Minibinder edits against a 2Fe-2S ferredoxin

The binder covers a mostly helical surface of a 2Fe-2S ferredoxin. One target helix presents leucine and alanine side chains among polar and charged ones, a neighboring helix adds a phenylalanine and a proline, and polar residues in and around the loops form the rim. The binder is a helical protein of 80 residues that meets this surface mainly through its second and fourth helices. All structures and outcomes described here are computed, and none is measured.

Target sequence: MTNGPKYFRTSGHLLLCRGSSCQQRNSVLLHKALWNALERDGLAYYKQGGSVRLTDSGCLGACKFGPTLCVYRERDGQLEQAWYAGVDFPLARAVAQAVHEGGELPDQGRYGGSPDNAGNP

Starting binder sequence: GLRALKRLILKLKSRPISPDLRTYLDISLKMVRYAEERGSKDEEYQRKYGGYTPQQEAIQFRRIAKMAGLSEEEAERLAQ

This is the structural model for those sequences.
């Protein structure tokens, strides 16, 4: 009999900003819609065959460009992170699908990870 | 306004639409109906935790139009 918290293996973790500025851009609706779509299609980490974990988060540091979505996954033995601004539902759904399949992440709305878009000096 | 957003949602749901659009519209409709039932006091709650302020109504109208492949003008005509 198992007495501790359950561990769920995932292909990646999506964090959707629930900071106040993102809530003004209706991130609550986006979160509910994405959650329901992942469950509908069996992608949610707790479904048989699912692999995508979705959580809400506090401010992710870009709320004025929100809603902000962040993705962490292992790919080819390396930690990959992807950051998206101005996220709508079709983009979020496409990101989740790519994570589930282990495929290329969409470029739309993606920021950071290149010298031209780096926020650090 | 909220009435136009509701009409757009209901009109689109009466058509053959993708499962993604249907899921988004189902959630959107629940939030619209909640806003209609609760009035201005619950409007502050919805703004704080999610819901439909006038700004959010306009944003969601444009998002739904885009998801449905409609221009804003086409969506406005459909929501009449």

Each design is made from the running best, initially the starting binder, and compared with it. The first is D20S+Y49T. Binder Asp20, in helix 2, forms salt bridges with target Arg40 and Arg93, rests against Phe89 and lies near the like-charged Asp41. Binder Tyr49, in helix 3, only grazes target Val28. Predicted affinity is far lower, and the binder can no longer be placed reliably. Loss of the salt bridges is a plausible cause, although the two edits are not tested separately.

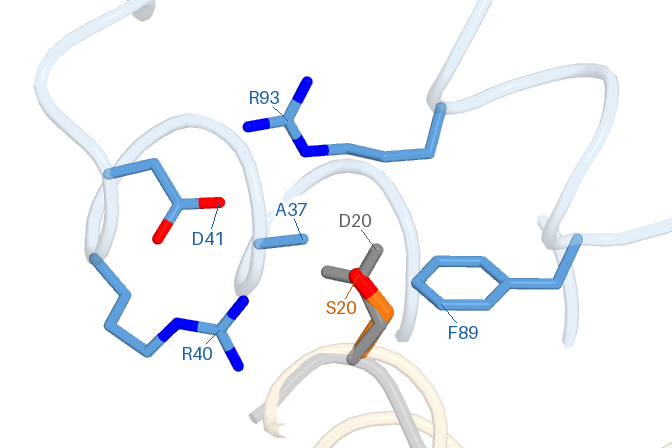
D20S, with the old side chain gray, the new one orange, and target residues including Arg40, Phe89 and Arg93 blue. In every panel, a dashed line is a polar contact in that particular model; the description keeps to bonds found in a majority of the models.

D20P changes only the binder aspartate that pairs with target Arg40 and Arg93. The edit is computed to be strongly unfavorable, and no dependable binding arrangement emerges. Proline offers the arginines no charge, and it may also disturb the local backbone.

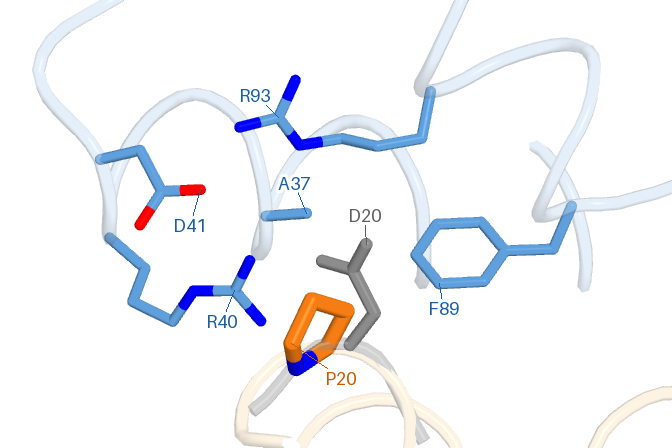
D20P laid onto the earlier pose, near target Arg40, Asp41, Phe89 and Arg93.

T23E alters a helix 2 threonine that lies against target Asn36 and Ala37 and hydrogen bonds to Arg40. This design has much lower predicted affinity, and its position on the target is uncertain. Despite the nearby arginines, glutamate is probably too long, or too costly to bury, where the helices come so close.

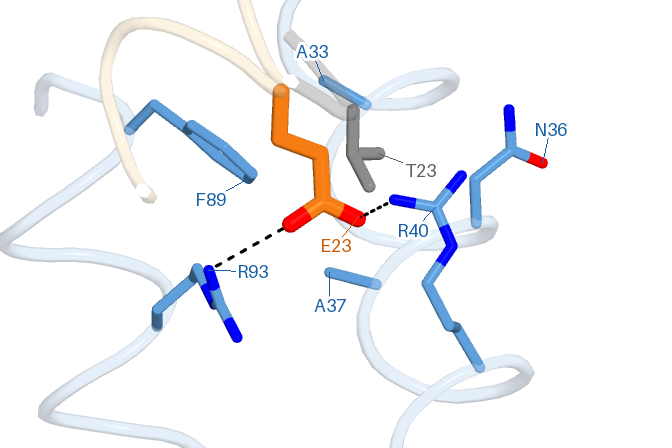
T23E among target Ala33, Asn36, Ala37 and Arg40.

I59D replaces a helix 4 isoleucine that has only marginal contact with target Gln24. The edit is computed to be favorable, and the design becomes the running best. Binder Asp59 has no persistent partner at this stage, while target Leu29 gains contact with binder Ser28 and loses its packing with binder Gln60. An acid may suit this polar rim better than an exposed hydrophobic group, but the contacts do not settle the reason.

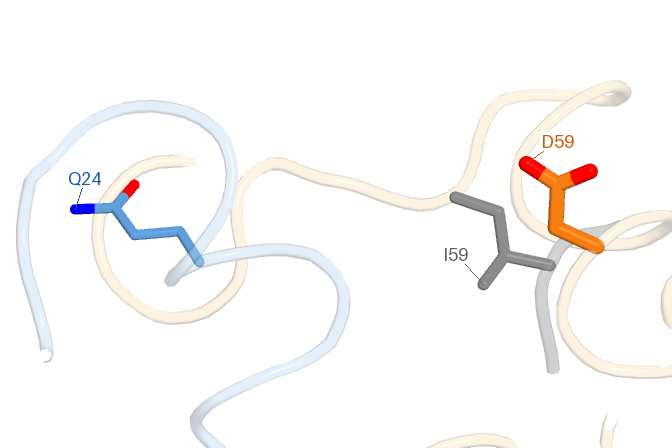
I59D beside target Gln24.

P19W+M67W edits both main helices. Binder Pro19 touches target Arg40 and hydrogen bonds to it through the backbone, while binder Met67 covers target Phe89 and Pro90. Predicted affinity is far lower. Each tryptophan still touches the same neighbors, but the backbone hydrogen bond is gone, as is the salt bridge from binder Asp20 to target Arg93. Added bulk probably disrupts the fit around the arginines, though neither edit can be blamed alone.

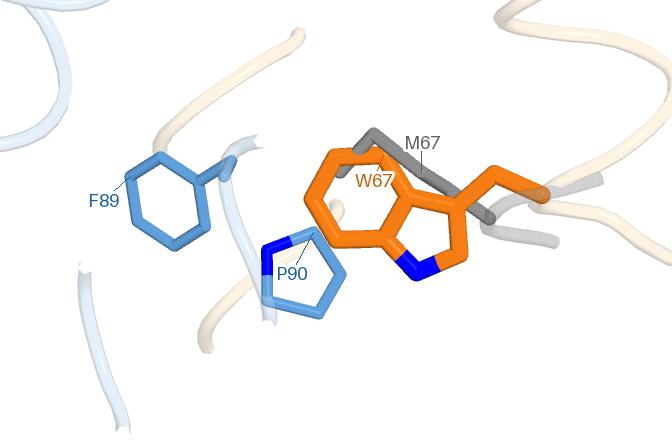
M67W beside target Phe89 and Pro90.

D20K reverses the charge of the binder residue bridging target Arg40 and Arg93. It is computed to be highly unfavorable. The binder adopts a different pose, in which Lys20 has no lasting contact with the target. Lysine could in principle pair with target Asp41, but the two arginines appear to determine which charge belongs here.

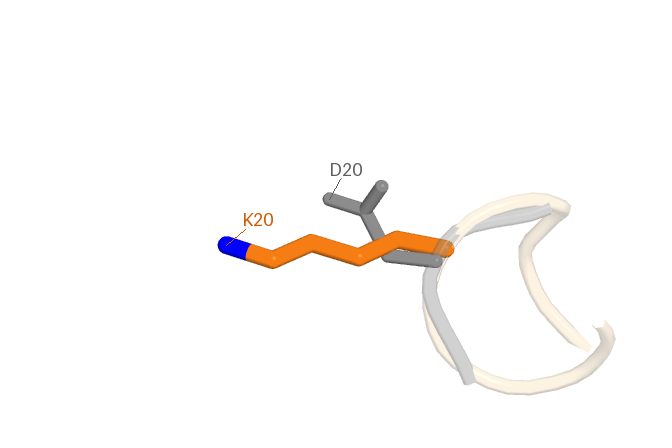
D20K with the old binder laid onto the new pose and no target residue near enough to draw.

In I27V+Q60I, the old Ile27 of binder helix 2 lies against target Leu29 and Lys32, and Gln60 of binder helix 4 brushes target Asn26 and Leu29. Predicted affinity is higher, so both edits join I59D in the running best. The pose shifts, with Val27 reaching target Ala33 as well as Leu29 and Lys32, and Ile60 settling onto Asn26 and Leu29. Binder Tyr49 now meets target Lys32, and binder Gln56 gains hydrogen bonds to target Asn26 and the Gln23 backbone. Binder Ser28 and Arg63 lose their packing with target Leu29 and Asn26, respectively. Together, a smaller side chain and a more hydrophobic one may seat the helices better around Leu29.

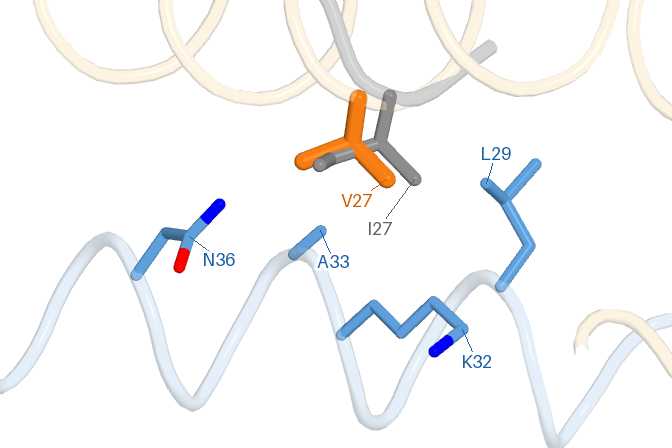
I27V near target Leu29, Lys32, Ala33 and Asn36.

T23Q returns to binder Thr23, which now nestles against target Ala33, Asn36 and Ala37 while hydrogen bonding to Arg40. The result is a much lower predicted affinity. The glutamine keeps contact with Asn36 and Ala37 but loses Ala33 and the Arg40 bond, and binder Gln56 loses a hydrogen bond to target Asn26. Since neutral glutamine and charged glutamate both fare badly, length and shape are the likelier problem.

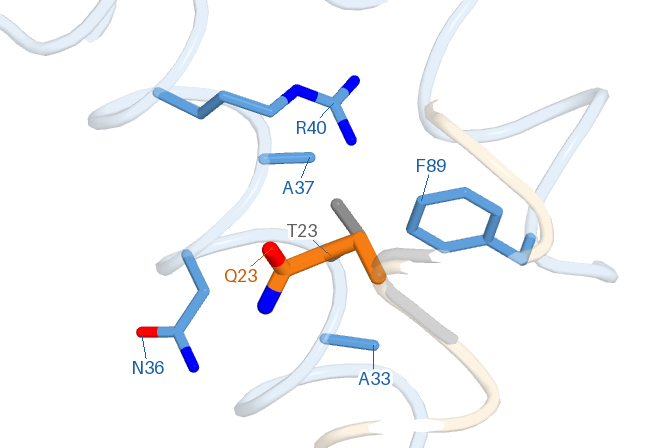
T23Q among target Ala33, Asn36, Ala37 and Arg40.

E73A removes a glutamate in binder helix 5 that makes no regular contact with the target. Predicted affinity is essentially unchanged, and the edit is not kept. Alanine finds no partner either, as expected of a position outside the interface.

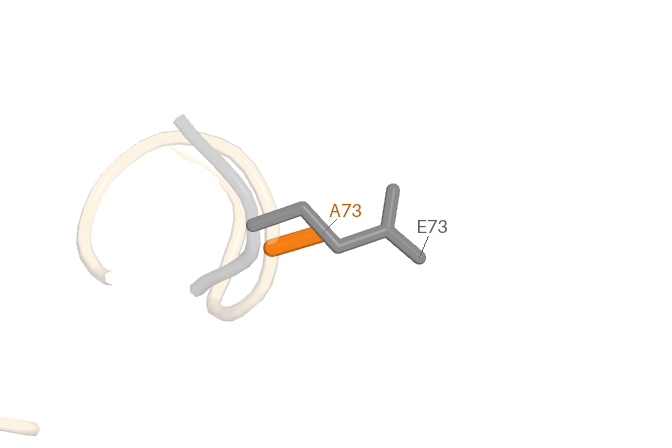
E73A, with no target residue close enough to show.

Y45F takes the hydroxyl off a helix 3 tyrosine that also lacks a stable target contact. It is computed to be favorable and is carried into the running best. Binder Phe45 does not engage the target either, so the contacts leave the gain unexplained. An effect on the binder's own packing is possible.

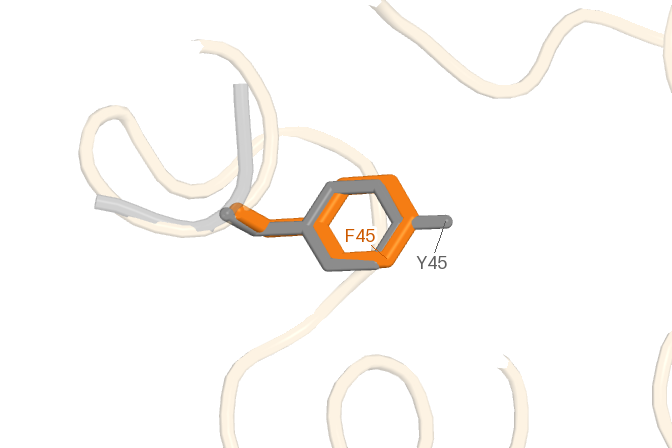
Y45F, with no target residue within drawing distance.

K48L+Y49H changes adjacent helix 3 residues. Binder Lys48 skims target Arg18, Val28 and Lys32, and binder Tyr49 leans on Lys32. The pair is computed to be unfavorable. Leu48 makes a backbone hydrogen bond to target Arg18, but His49 only grazes Val28 and Lys32. Elsewhere, binder Tyr24 gains target Leu29 and binder Thr23 loses target Ala33. The smaller histidine ring may cover the target lysine's hydrocarbon stem less well.

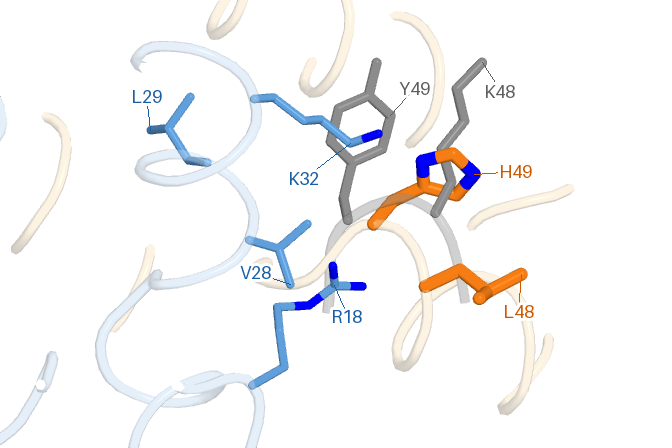
K48L+Y49H near target Arg18, Val28, Leu29 and Lys32.

K48L alone replaces that loosely contacting lysine and leaves binder Tyr49 in place. Predicted affinity stays about level, and the running best stands. Leucine makes the same glancing contacts with target Arg18, Val28 and Lys32. This points to Y49H, alone or in combination, as the source of the preceding loss.

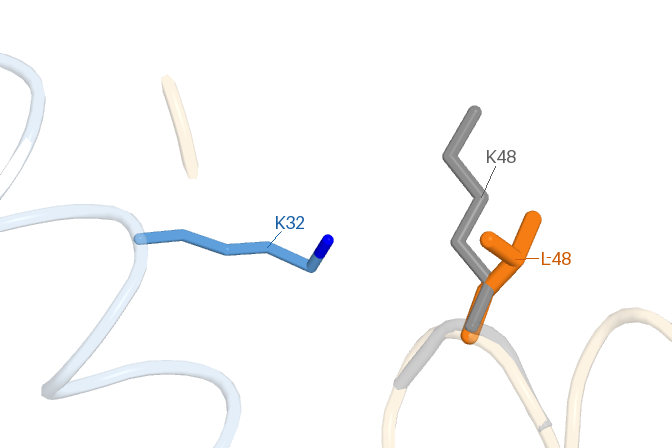
K48L beside target Lys32.

D20Y+Y24W enlarges two helix 2 residues. In the running best, binder Asp20 pairs with target Arg40 and touches Phe89, while binder Tyr24 lies across target Ala33 and Phe89. The design is computed to be very unfavorable and yields no trustworthy pose. Losing the acid could account for this, as in the other Asp20 variants, so the effect of the tryptophan remains unknown.

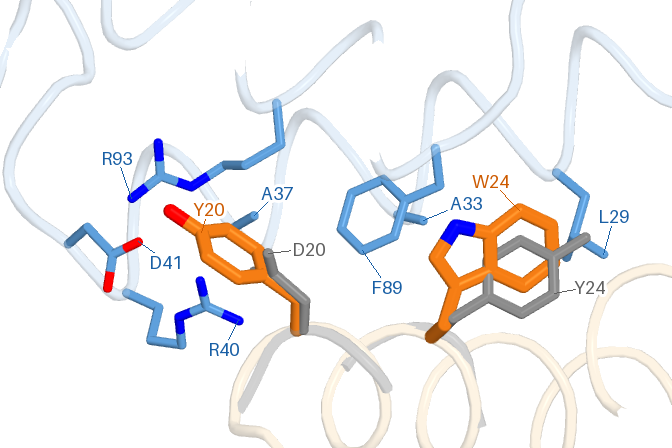
D20Y+Y24W laid onto the earlier pose, near target Ala33, Arg40, Phe89 and Arg93.

R63P replaces a helix 4 arginine in light contact with target Arg25, Pro67, Val87 and Asp88. Predicted affinity is lower. The proline just reaches target Asp88 and Pro90, and contacts change across the interface. Binder Asp20, Tyr24 and Met31 gain packing, but binder Thr23 loses target Ala33, Tyr49 loses Lys32, and Gln56 loses its bond to the target Gln23 backbone. Proline lacks the amide hydrogen that a helix uses, so it may distort helix 4 and alter how the binder sits.

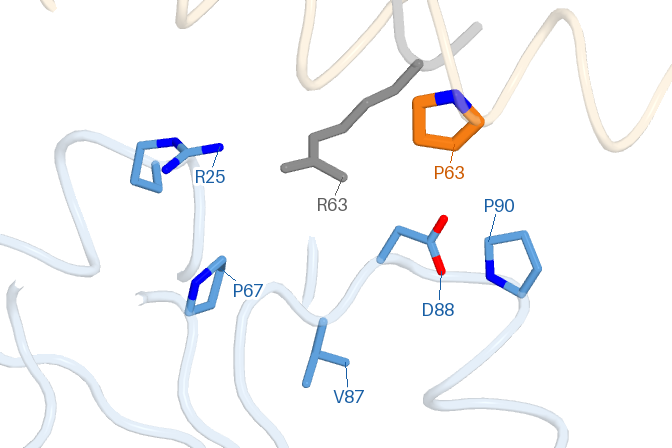
R63P near target Arg25, Pro67, Val87, Asp88 and Pro90.

D20S+V27F changes the binder aspartate paired with target Arg40 and the valine seated on target Leu29, Lys32 and Ala33. Much lower predicted affinity follows, with no clear placement of the binder. The missing salt bridge is again a likely cause. Phenylalanine may also crowd the target helix, but its effect is not isolated.

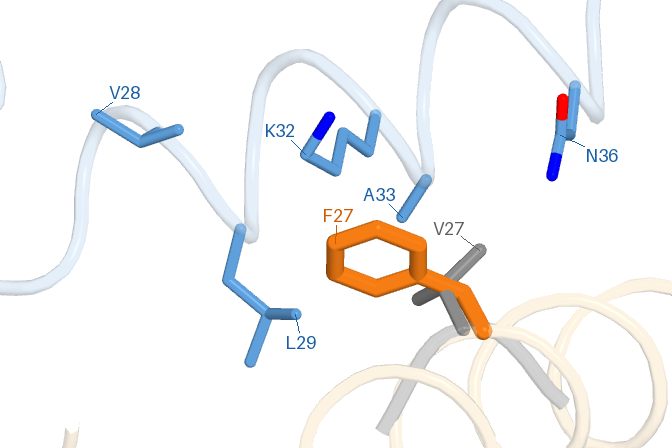
V27F laid onto the earlier pose, near target Leu29, Lys32 and Ala33.

K48N puts a short amide in place of the binder lysine that skims target Arg18, Val28 and Lys32. The edit is computed to be roughly neutral and is not retained. Asn48 gains a backbone hydrogen bond to target Lys32, and binder Tyr49 picks up target Leu29. These added contacts at the edge appear to bring little net benefit.

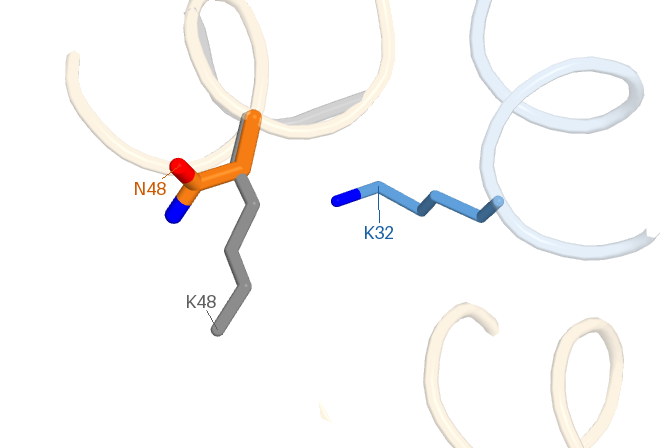
K48N beside target Lys32.

The best design overall is I27V+Y45F+I59D+Q60I. Its predicted affinity is far higher than that of the starting binder, and its interface is modelled with confidence.

Final binder sequence: GLRALKRLILKLKSRPISPDLRTYLDVSLKMVRYAEERGSKDEEFQRKYGGYTPQQEADIFRRIAKMAGLSEEEAERLAQ

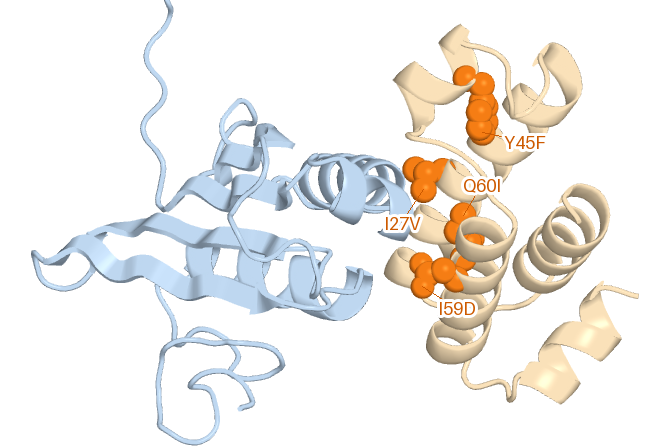
The final complex, with the target pale blue, the binder pale orange, and side chains that differ from the start as orange spheres.

The predictions favor a binder whose helix 2 is anchored at target Arg40, through a salt bridge from Asp20 and hydrogen bonds from Thr23 and the Pro19 backbone. Binder position 20 appears to need an acid, and position 23 a compact hydrogen-bonding side chain. Hydrophobic groups cover the adjoining surface, with binder Val27, Met31 and Ile60 around target Leu29, binder Tyr24 on target Ala33 and Phe89, and binder Met67 on target Phe89 and Pro90. At the rim, polar side chains suit binder positions 56 and 59, where glutamine and aspartate both hydrogen bond to target Asn26 in the final model.

On binder helix 3, the predictions prefer Tyr49 against target Lys32 and, for unclear reasons, Phe45. Binder positions 48 and 73 tolerate the replacements tried. The changes predicted to be worth avoiding are removing or reversing the charge of Asp20, lengthening Thr23, placing tryptophans at positions 19 and 67 together, and putting proline at position 63 in helix 4.